Scientist: The target is a cyclic nucleotide-binding domain-containing protein from Spirochaetia.

Target sequence: MDSVGGIDLQDSSRSAEMGIMSVLDQLKRVTLEKYPQNHIVFKEGETAGDSMYFVFEGIIGIFRGEGSEERQINSIGPGKFFGEMALIRSQPRMATAKIVSPEAKLGVINKSILYKLSGSSPQFLFYLLRHAVDRLIKSEDTLQKLTEELDQEKARRGIS

Starting binder: SFDIFDLSEKEAIKVLTRVVMKQKGLSKKEARKIAKKVYKKMKKYKDTPPLFLIIMIVGYDEGL

The two are predicted to dock like this:
Amino acid sequence: MDSVGGIDLQDSSRSAEMGIMSVLDQLKRVTLEKYPQNHIVFKEGETAGDSMYFVFEGIIGIFRGEGSEERQINSIGPGKFFGEMALIRSQPRMATAKIVSPEAKLGVINKSILYKLSGSSPQFLFYLLRHAVDRLIKSEDTLQKLTEELDQEKARRGIS
Amino acid sequence: SFDIFDLSEKEAIKVLTRVVMKQKGLSKKEARKIAKKVYKKMKKYKDTPPLFLIIMIVGYDEGL
Repeated sequence: MDSVGGIDLQDSSRSAEMGIMSVLDQLKRVTLEKYPQNHIVFKEGETAGDSMYFVFEGIIGIFRGEGSEERQINSIGPGKFFGEMALIRSQPRMATAKIVSPEAKLGVINKSILYKLSGSSPQFLFYLLRHAVDRLIKSEDTLQKLTEELDQEKARRGIS
Repeated sequence: SFDIFDLSEKEAIKVLTRVVMKQKGLSKKEARKIAKKVYKKMKKYKDTPPLFLIIMIVGYDEGL
């Protein structure tokens, strides 16, 4: 029962155990913060933050604009990251992140934790890459829709 | 590296029992109860995020 062909089940079990322990060790290094509804995690234009965030619980709204012109442009739920663009690009925050659920529980991931996760878990790095690609594809889809709407409006008005 | 879902349920629970014993300092009997609960929660997420994130979410939820 302990061996299947050329695979030693003890080695497979120890490898799985070590992988899980490695992830749990990284979880311990993540600062966990609980926030009430309407708490602003960071604001559009704010100097590049030291951190990105993982959502354990709750919903984060991503907003552009200020005051009565503020508009929600995205929604981030459990199992997703946000705030990574400013951290990775060292640029000011491109949007305001605000709690829109009754509360949220966030993992705070600074550059040091990010590098350690990337080194100890290549799957984490590939997940971040996939996340960025998915956002790119979504943006390209939105651009295509806006271009089609513009073309339709031009046709209606006779503009070339 | 091996995905815990590549193991049989019995073997996965044994692995998780050892993890819980190490993380919480519990007896094997008490750790096994938690390991079964952890495994059930991990299976719930199986097809959605990568394993790393399943471990993060469930580990957080179970205080590991």

All structures here, and all verdicts on whether binding rises, falls or holds, are computed rather than measured.

If the P50A/L64W candidate were made, would it lose grip on the target?

Colleague: Yes, its predicted grip loosens, so the starting binder stays the parent. The binder's loop residues Pro50 and Leu64 rest against the target's Tyr127 and Leu24, respectively. Neither the small alanine nor the bulky tryptophan keeps a steady contact, and the binder shifts.

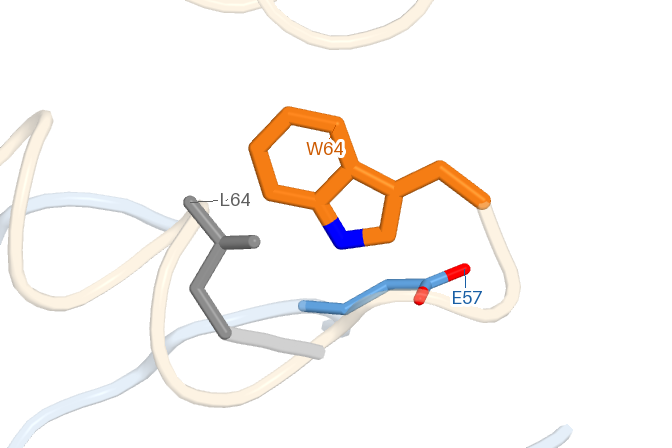
L64W near the target's Glu57, with the old side chain gray, the new one orange and target residues blue. These views use one predicted model apiece and draw its polar contacts as dashes; the discussion ignores those that don't recur across predictions.

Scientist: With F2M/F52M/L64V, does the binder hold on any differently?

Colleague: Yes, it loses hold in the model. The binder's Phe52 sits against the target's Val23, Leu117 and Phe124, a hydrophobic patch suited to a ring, whereas Met52 lies against Phe54 and Phe81 in a shifted pose. The binder's Met2 also changes partners, and Val64 loses the target's Leu24.

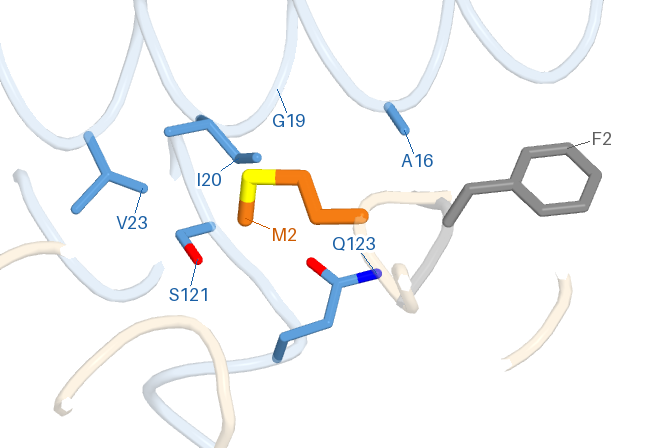
F2M with the target's Gly19, Ile20 and Gln123.

Scientist: Is F2Y/Q23Y/Y60L harmful or helpful to the complex?

Colleague: Harmful, by prediction. The binder's Tyr60 reaches the target's Leu32 and Lys105, while the shorter Leu60 meets only Phe56. The binder's Tyr23 keeps the glutamine's partners, but Tyr2 merely grazes the target, and the pose moves.

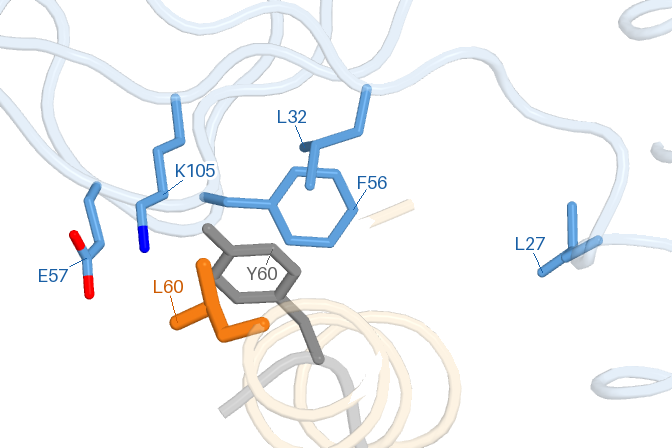
Y60L with the target's Leu32, Phe56 and Lys105.

Scientist: Is S1V/V19A predicted to improve on the parent?

Colleague: No, it is a step backward. Val19, in the binder's first helix, covers the target's Ile20 and Met21, and alanine keeps only Met21. Binder position 1 hardly engages either way, so I suspect the lost hydrophobic bulk, though the swaps come together.

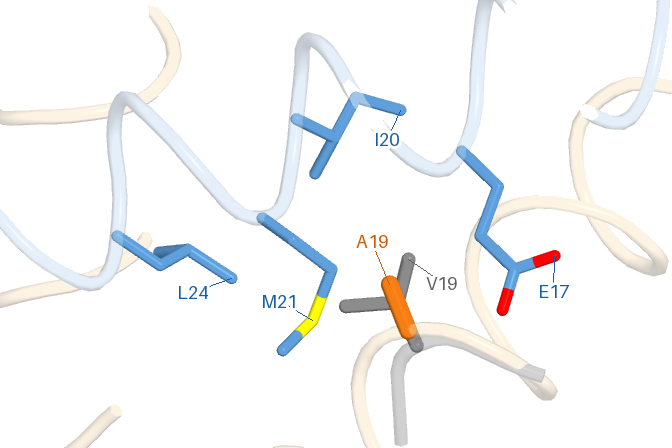
V19A with the target's Ile20 and Met21.

Scientist: Would R18Y/V19I bind better or worse than the parent?

Colleague: Far worse, the prediction says. The binder's Arg18 forms a salt bridge with the target's Glu17, which neutral tyrosine cannot replace, and isoleucine adds bulk next door. No reliable pose emerges, so the new contacts are unknown.

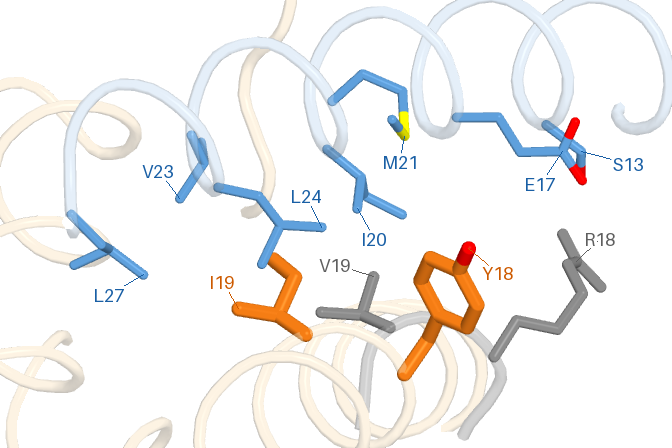
R18Y/V19I with the target's Glu17, Ile20 and Met21.

Scientist: Does R18E/I57F bind less or more avidly?

Colleague: Less avidly, as modelled, and in a different pose. The binder's Glu18 gives up the bridge to the target's Glu17, plausibly because like charges repel, and lies against Ile20. In the binder's third helix, Ile57 touches the target's Phe54, but Phe57 finds no lasting partner.

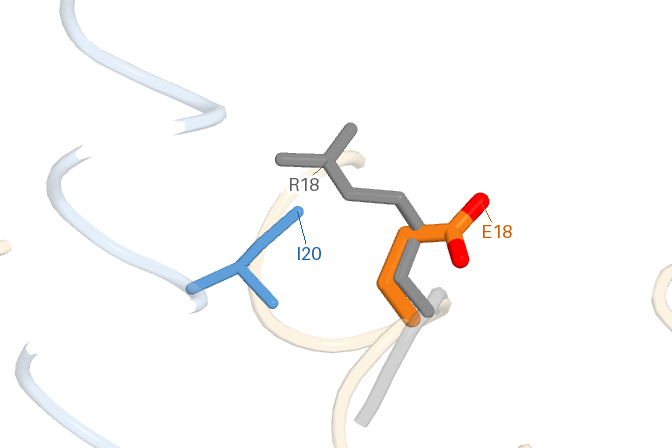
R18E with the target's Ile20.

Scientist: Would Q23H/L53F/I57V lose grip?

Colleague: Yes, its grip is expected to loosen. The binder's Leu53 nestles among the target's Phe54, Phe81 and Tyr127. The larger Phe53 keeps Phe54 but trades the others for Phe56 and Gly79 as the binder slides. Meanwhile the binder's Val57 loses the target's Phe54, and His23 loses its Met21.

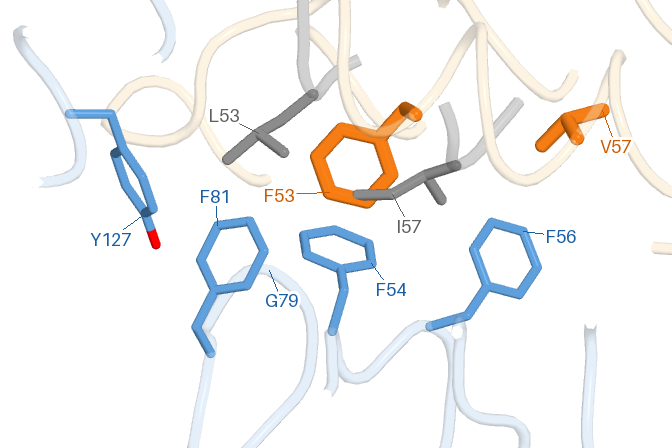
L53F/I57V with the target's Phe54, Phe56, Gly79, Phe81 and Tyr127.

Scientist: Does V15A/F52L change the hold?

Colleague: Yes, the computed hold weakens. The binder's Val15 spans the target's Ser13, Ala16 and Glu17, while alanine reaches only Ser13. The binder's Leu52, like the earlier methionine, moves to the target's Phe54 and Phe81, suggesting that a ring helps hold this position in its original patch.

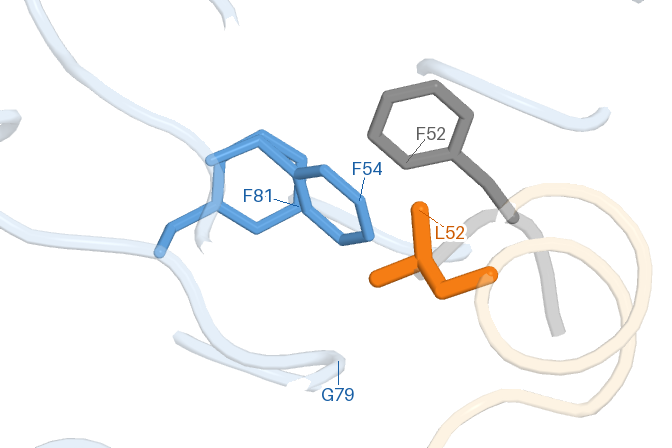
F52L with the target's Phe54, Gly79 and Phe81.

Scientist: Is V38K/Y60I harmful or helpful?

Colleague: It is predicted to be harmful. Position 38, in the binder's second helix, has no steady target contact before or after. The binder's Ile60 abandons the target's Leu32 and Lys105 for Phe56, as leucine does, and the pose shifts. Tyrosine's reach probably matters here.

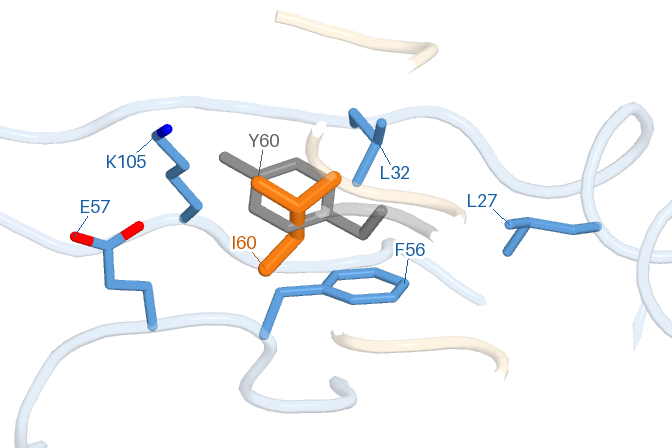
Y60I with the target's Leu32, Phe56 and Lys105.

Scientist: Is R18E/V19L an improvement?

Colleague: No, a large step backward in the prediction, with no trustworthy pose. It puts a negative charge where the binder pairs with the target's Glu17, and enlarges the valine facing Ile20 and Met21. Both candidates that enlarge binder Val19 fare very poorly, but both also remove Arg18.

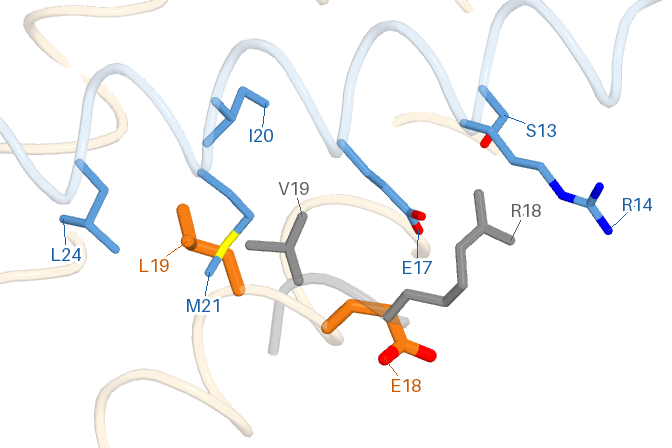
R18E/V19L with the target's Glu17, Ile20 and Met21.

Scientist: Would R18H/L53Y/I55Y bind better or worse?

Colleague: Worse than the parent, computationally. The binder's His18 only brushes the target's Glu17, and Tyr53 loses the leucine's aromatic neighbours. The binder's Ile55 fits against the target's Ile20, Val23 and Leu24, whereas Tyr55 ends up at Phe56. The added rings may be too bulky for the original pose.

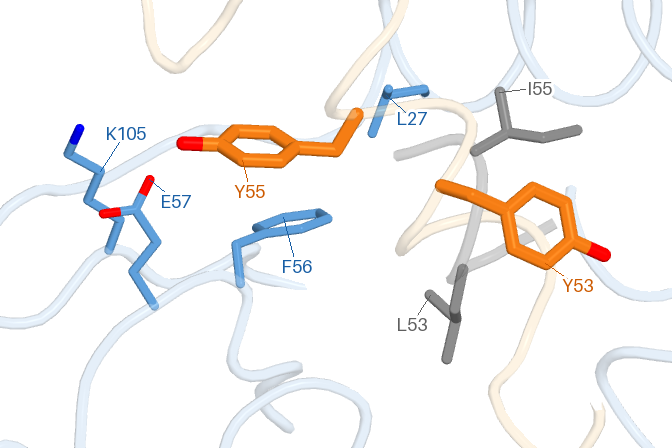
L53Y/I55Y with the target's Leu27 and Phe56.

Scientist: Does E11D/V15S bind less or more avidly?

Colleague: Much less avidly, by prediction, and no dependable pose appears. The binder's Glu11, which just skims the target's Ser13, gets shorter. Its Val15 becomes small and polar, which may sacrifice the packing against the target's Ser13, Ala16 and Glu17.

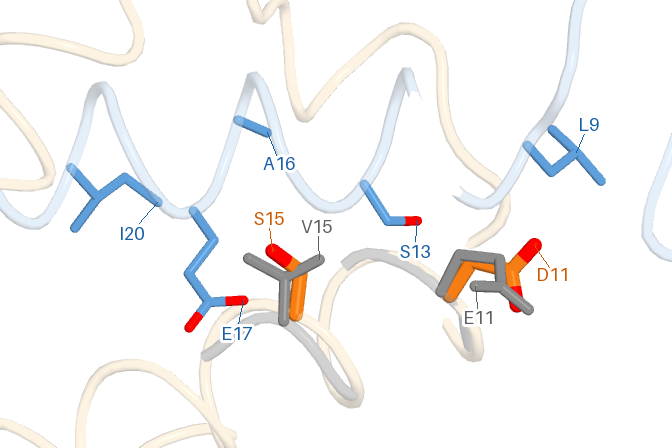
E11D/V15S, overlaid on the parent's pose, with the target's Ser13, Ala16 and Glu17.

Scientist: Would E11H/P50L/I57L lose grip?

Colleague: Yes, the modelled grip loosens, and the starting binder is still the parent. As the pose shifts, binder position 50 moves from the target's Tyr127 to Phe124, and position 57 from Phe54 to Leu24. The binder's His11 remains marginal, and its Phe52 loses the target's Val23 and Phe124.

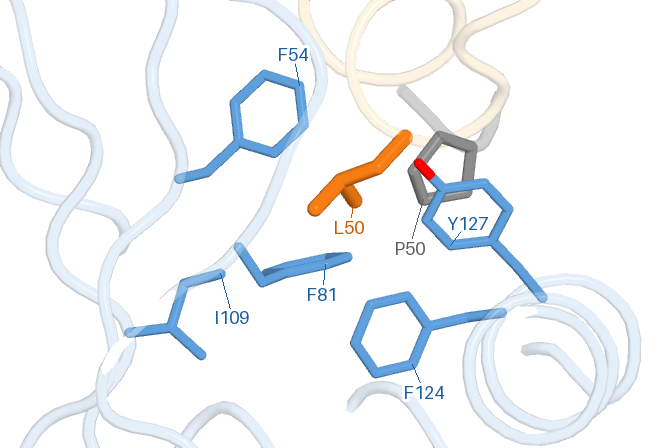
P50L with the target's Phe124 and Tyr127.

Scientist: With P49L/M56I, does the binder hold on differently?

Colleague: Yes, it is predicted to hold on better, and this becomes the parent. At binder position 56, isoleucine keeps the target's Val23 and Phe56 and exchanges Leu27 for Phe54. A branched side chain may suit that hydrophobic surface better than flexible methionine. The binder's Leu49 lightly touches the target's Tyr127, where proline has no steady partner, and its Tyr60 gains a hydrogen bond to the target's Glu57.

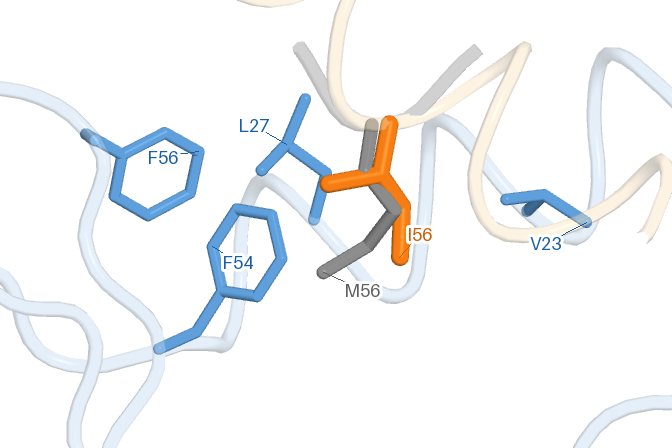
M56I with the target's Val23, Leu27, Phe54 and Phe56.

Scientist: Is F2L/P50D/L53G harmful or helpful?

Colleague: Helpful, in the model, so it is carried forward. The contacts at the swapped sites don't explain why, since they all thin out. The binder's Leu2 keeps only the target's Ser15, Asp50 keeps Tyr127 but loses Gln123, and Gly53 scarcely reaches the target. Elsewhere, the binder's Leu49 settles onto the target's Gly79 and Lys80, and its Phe52 regains the target's Val23. Removing the side chain at 53 may let its neighbours seat better, though no candidate tests that alone.

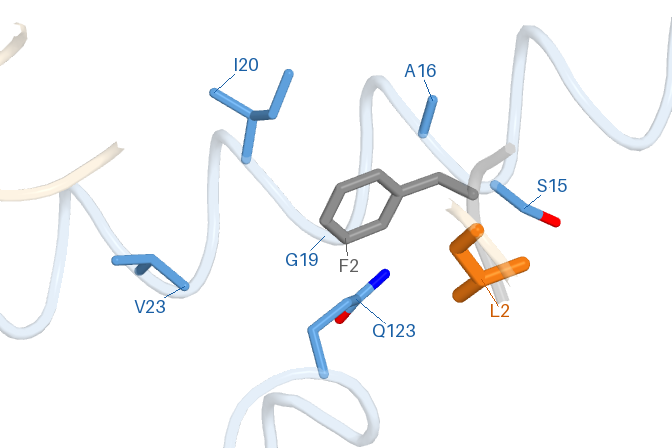
F2L with the target's Ser15, Ala16, Gly19 and Ile20.

Scientist: Does I56L/I57L improve on that parent?

Colleague: Yes, a predicted improvement, and it becomes the parent. The binder's Leu56 adds the target's Leu27 while keeping Val23, Phe54 and Phe56. Its Leu57 retains the isoleucine's partners, the target's Phe54, Phe56, Pro78 and Gly79. Leucine generally favors helices, which may help offset lost hydrogen bonds to the target's Lys28 and Lys105. I57L also appears in an earlier, weaker candidate, so context probably matters.

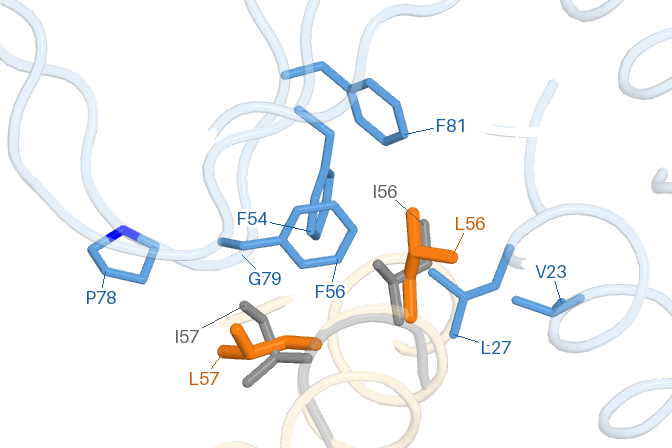
I56L/I57L with the target's Val23, Leu27, Phe54, Phe56, Pro78 and Gly79.

Scientist: Would L7I/L49D bind better or worse?

Colleague: Worse, as computed, so the parent stays. Binder position 7 touches the target's Ser12 either way. The binder's Asp49 trades leucine's packing on the target's Gly79 and Lys80 for a salt bridge to Lys80, and its Thr48 gains a backbone hydrogen bond there. These polar links may not repay the cost of shedding water and losing nonpolar contact.

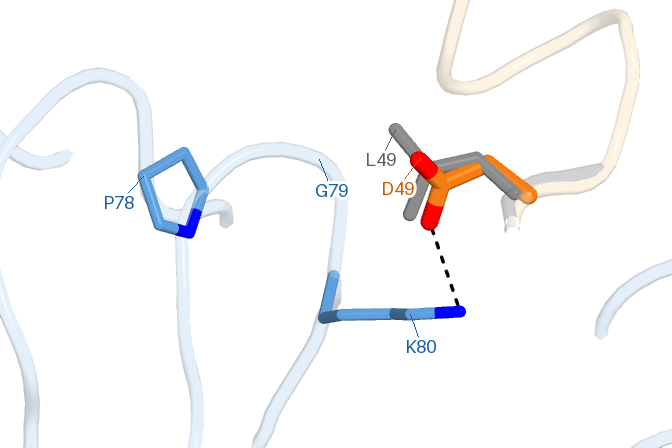
L49D with the target's Pro78, Gly79 and Lys80.

Scientist: Which design comes out best overall?

Colleague: The one carrying F2L/P49L/P50D/L53G/M56L/I57L relative to the start. Its predicted binding is far better, and its interface is modelled with confidence.

Final binder: SLDIFDLSEKEAIKVLTRVVMKQKGLSKKEARKIAKKVYKKMKKYKDTLDLFGIILLVGYDEGL

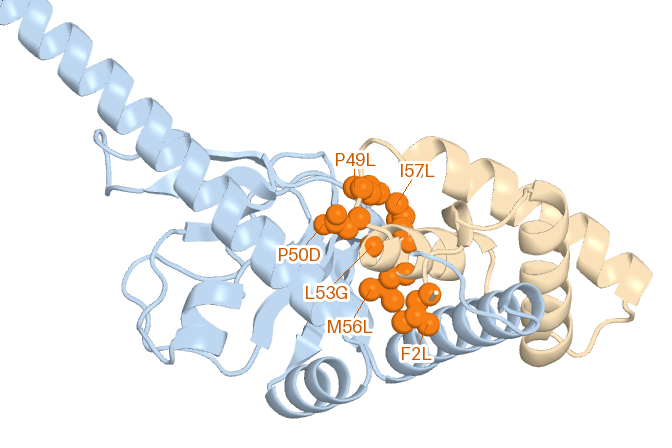
The final complex, with the target pale blue, the binder pale orange and side chains that differ from the start as orange spheres.

Scientist: So what does this target want from a binder?

Colleague: The predictions favor a hydrophobic core built on the binder's third helix. That means an aromatic ring at 52 against the target's Val23, Phe81, Leu117 and Phe124, isoleucine at 55 against Ile20, Val23 and Leu24, and leucines at 56 and 57 over Phe54 and Phe56. Glycine works at binder position 53, and tyrosine at 60 reaches the target's Leu32 and hydrogen-bonds to Glu57.

In the binder's first helix, they favor valines at 15 and 19 along the target's helix, with positively charged Arg18 and Lys22 pairing with the target's Glu17. In the binder's loop, leucine at 49 covers the target's Gly79 and Lys80, while aspartate at 50 forms a salt bridge with the target's Arg130 in the final model.

They disfavor replacing the binder's Arg18, shrinking its Val15 or Val19, removing the rings at 52 or 60, adding rings at 53, 55 or 57, and putting aspartate at 49. Every swap comes with others, so these preferences are inferred from combinations.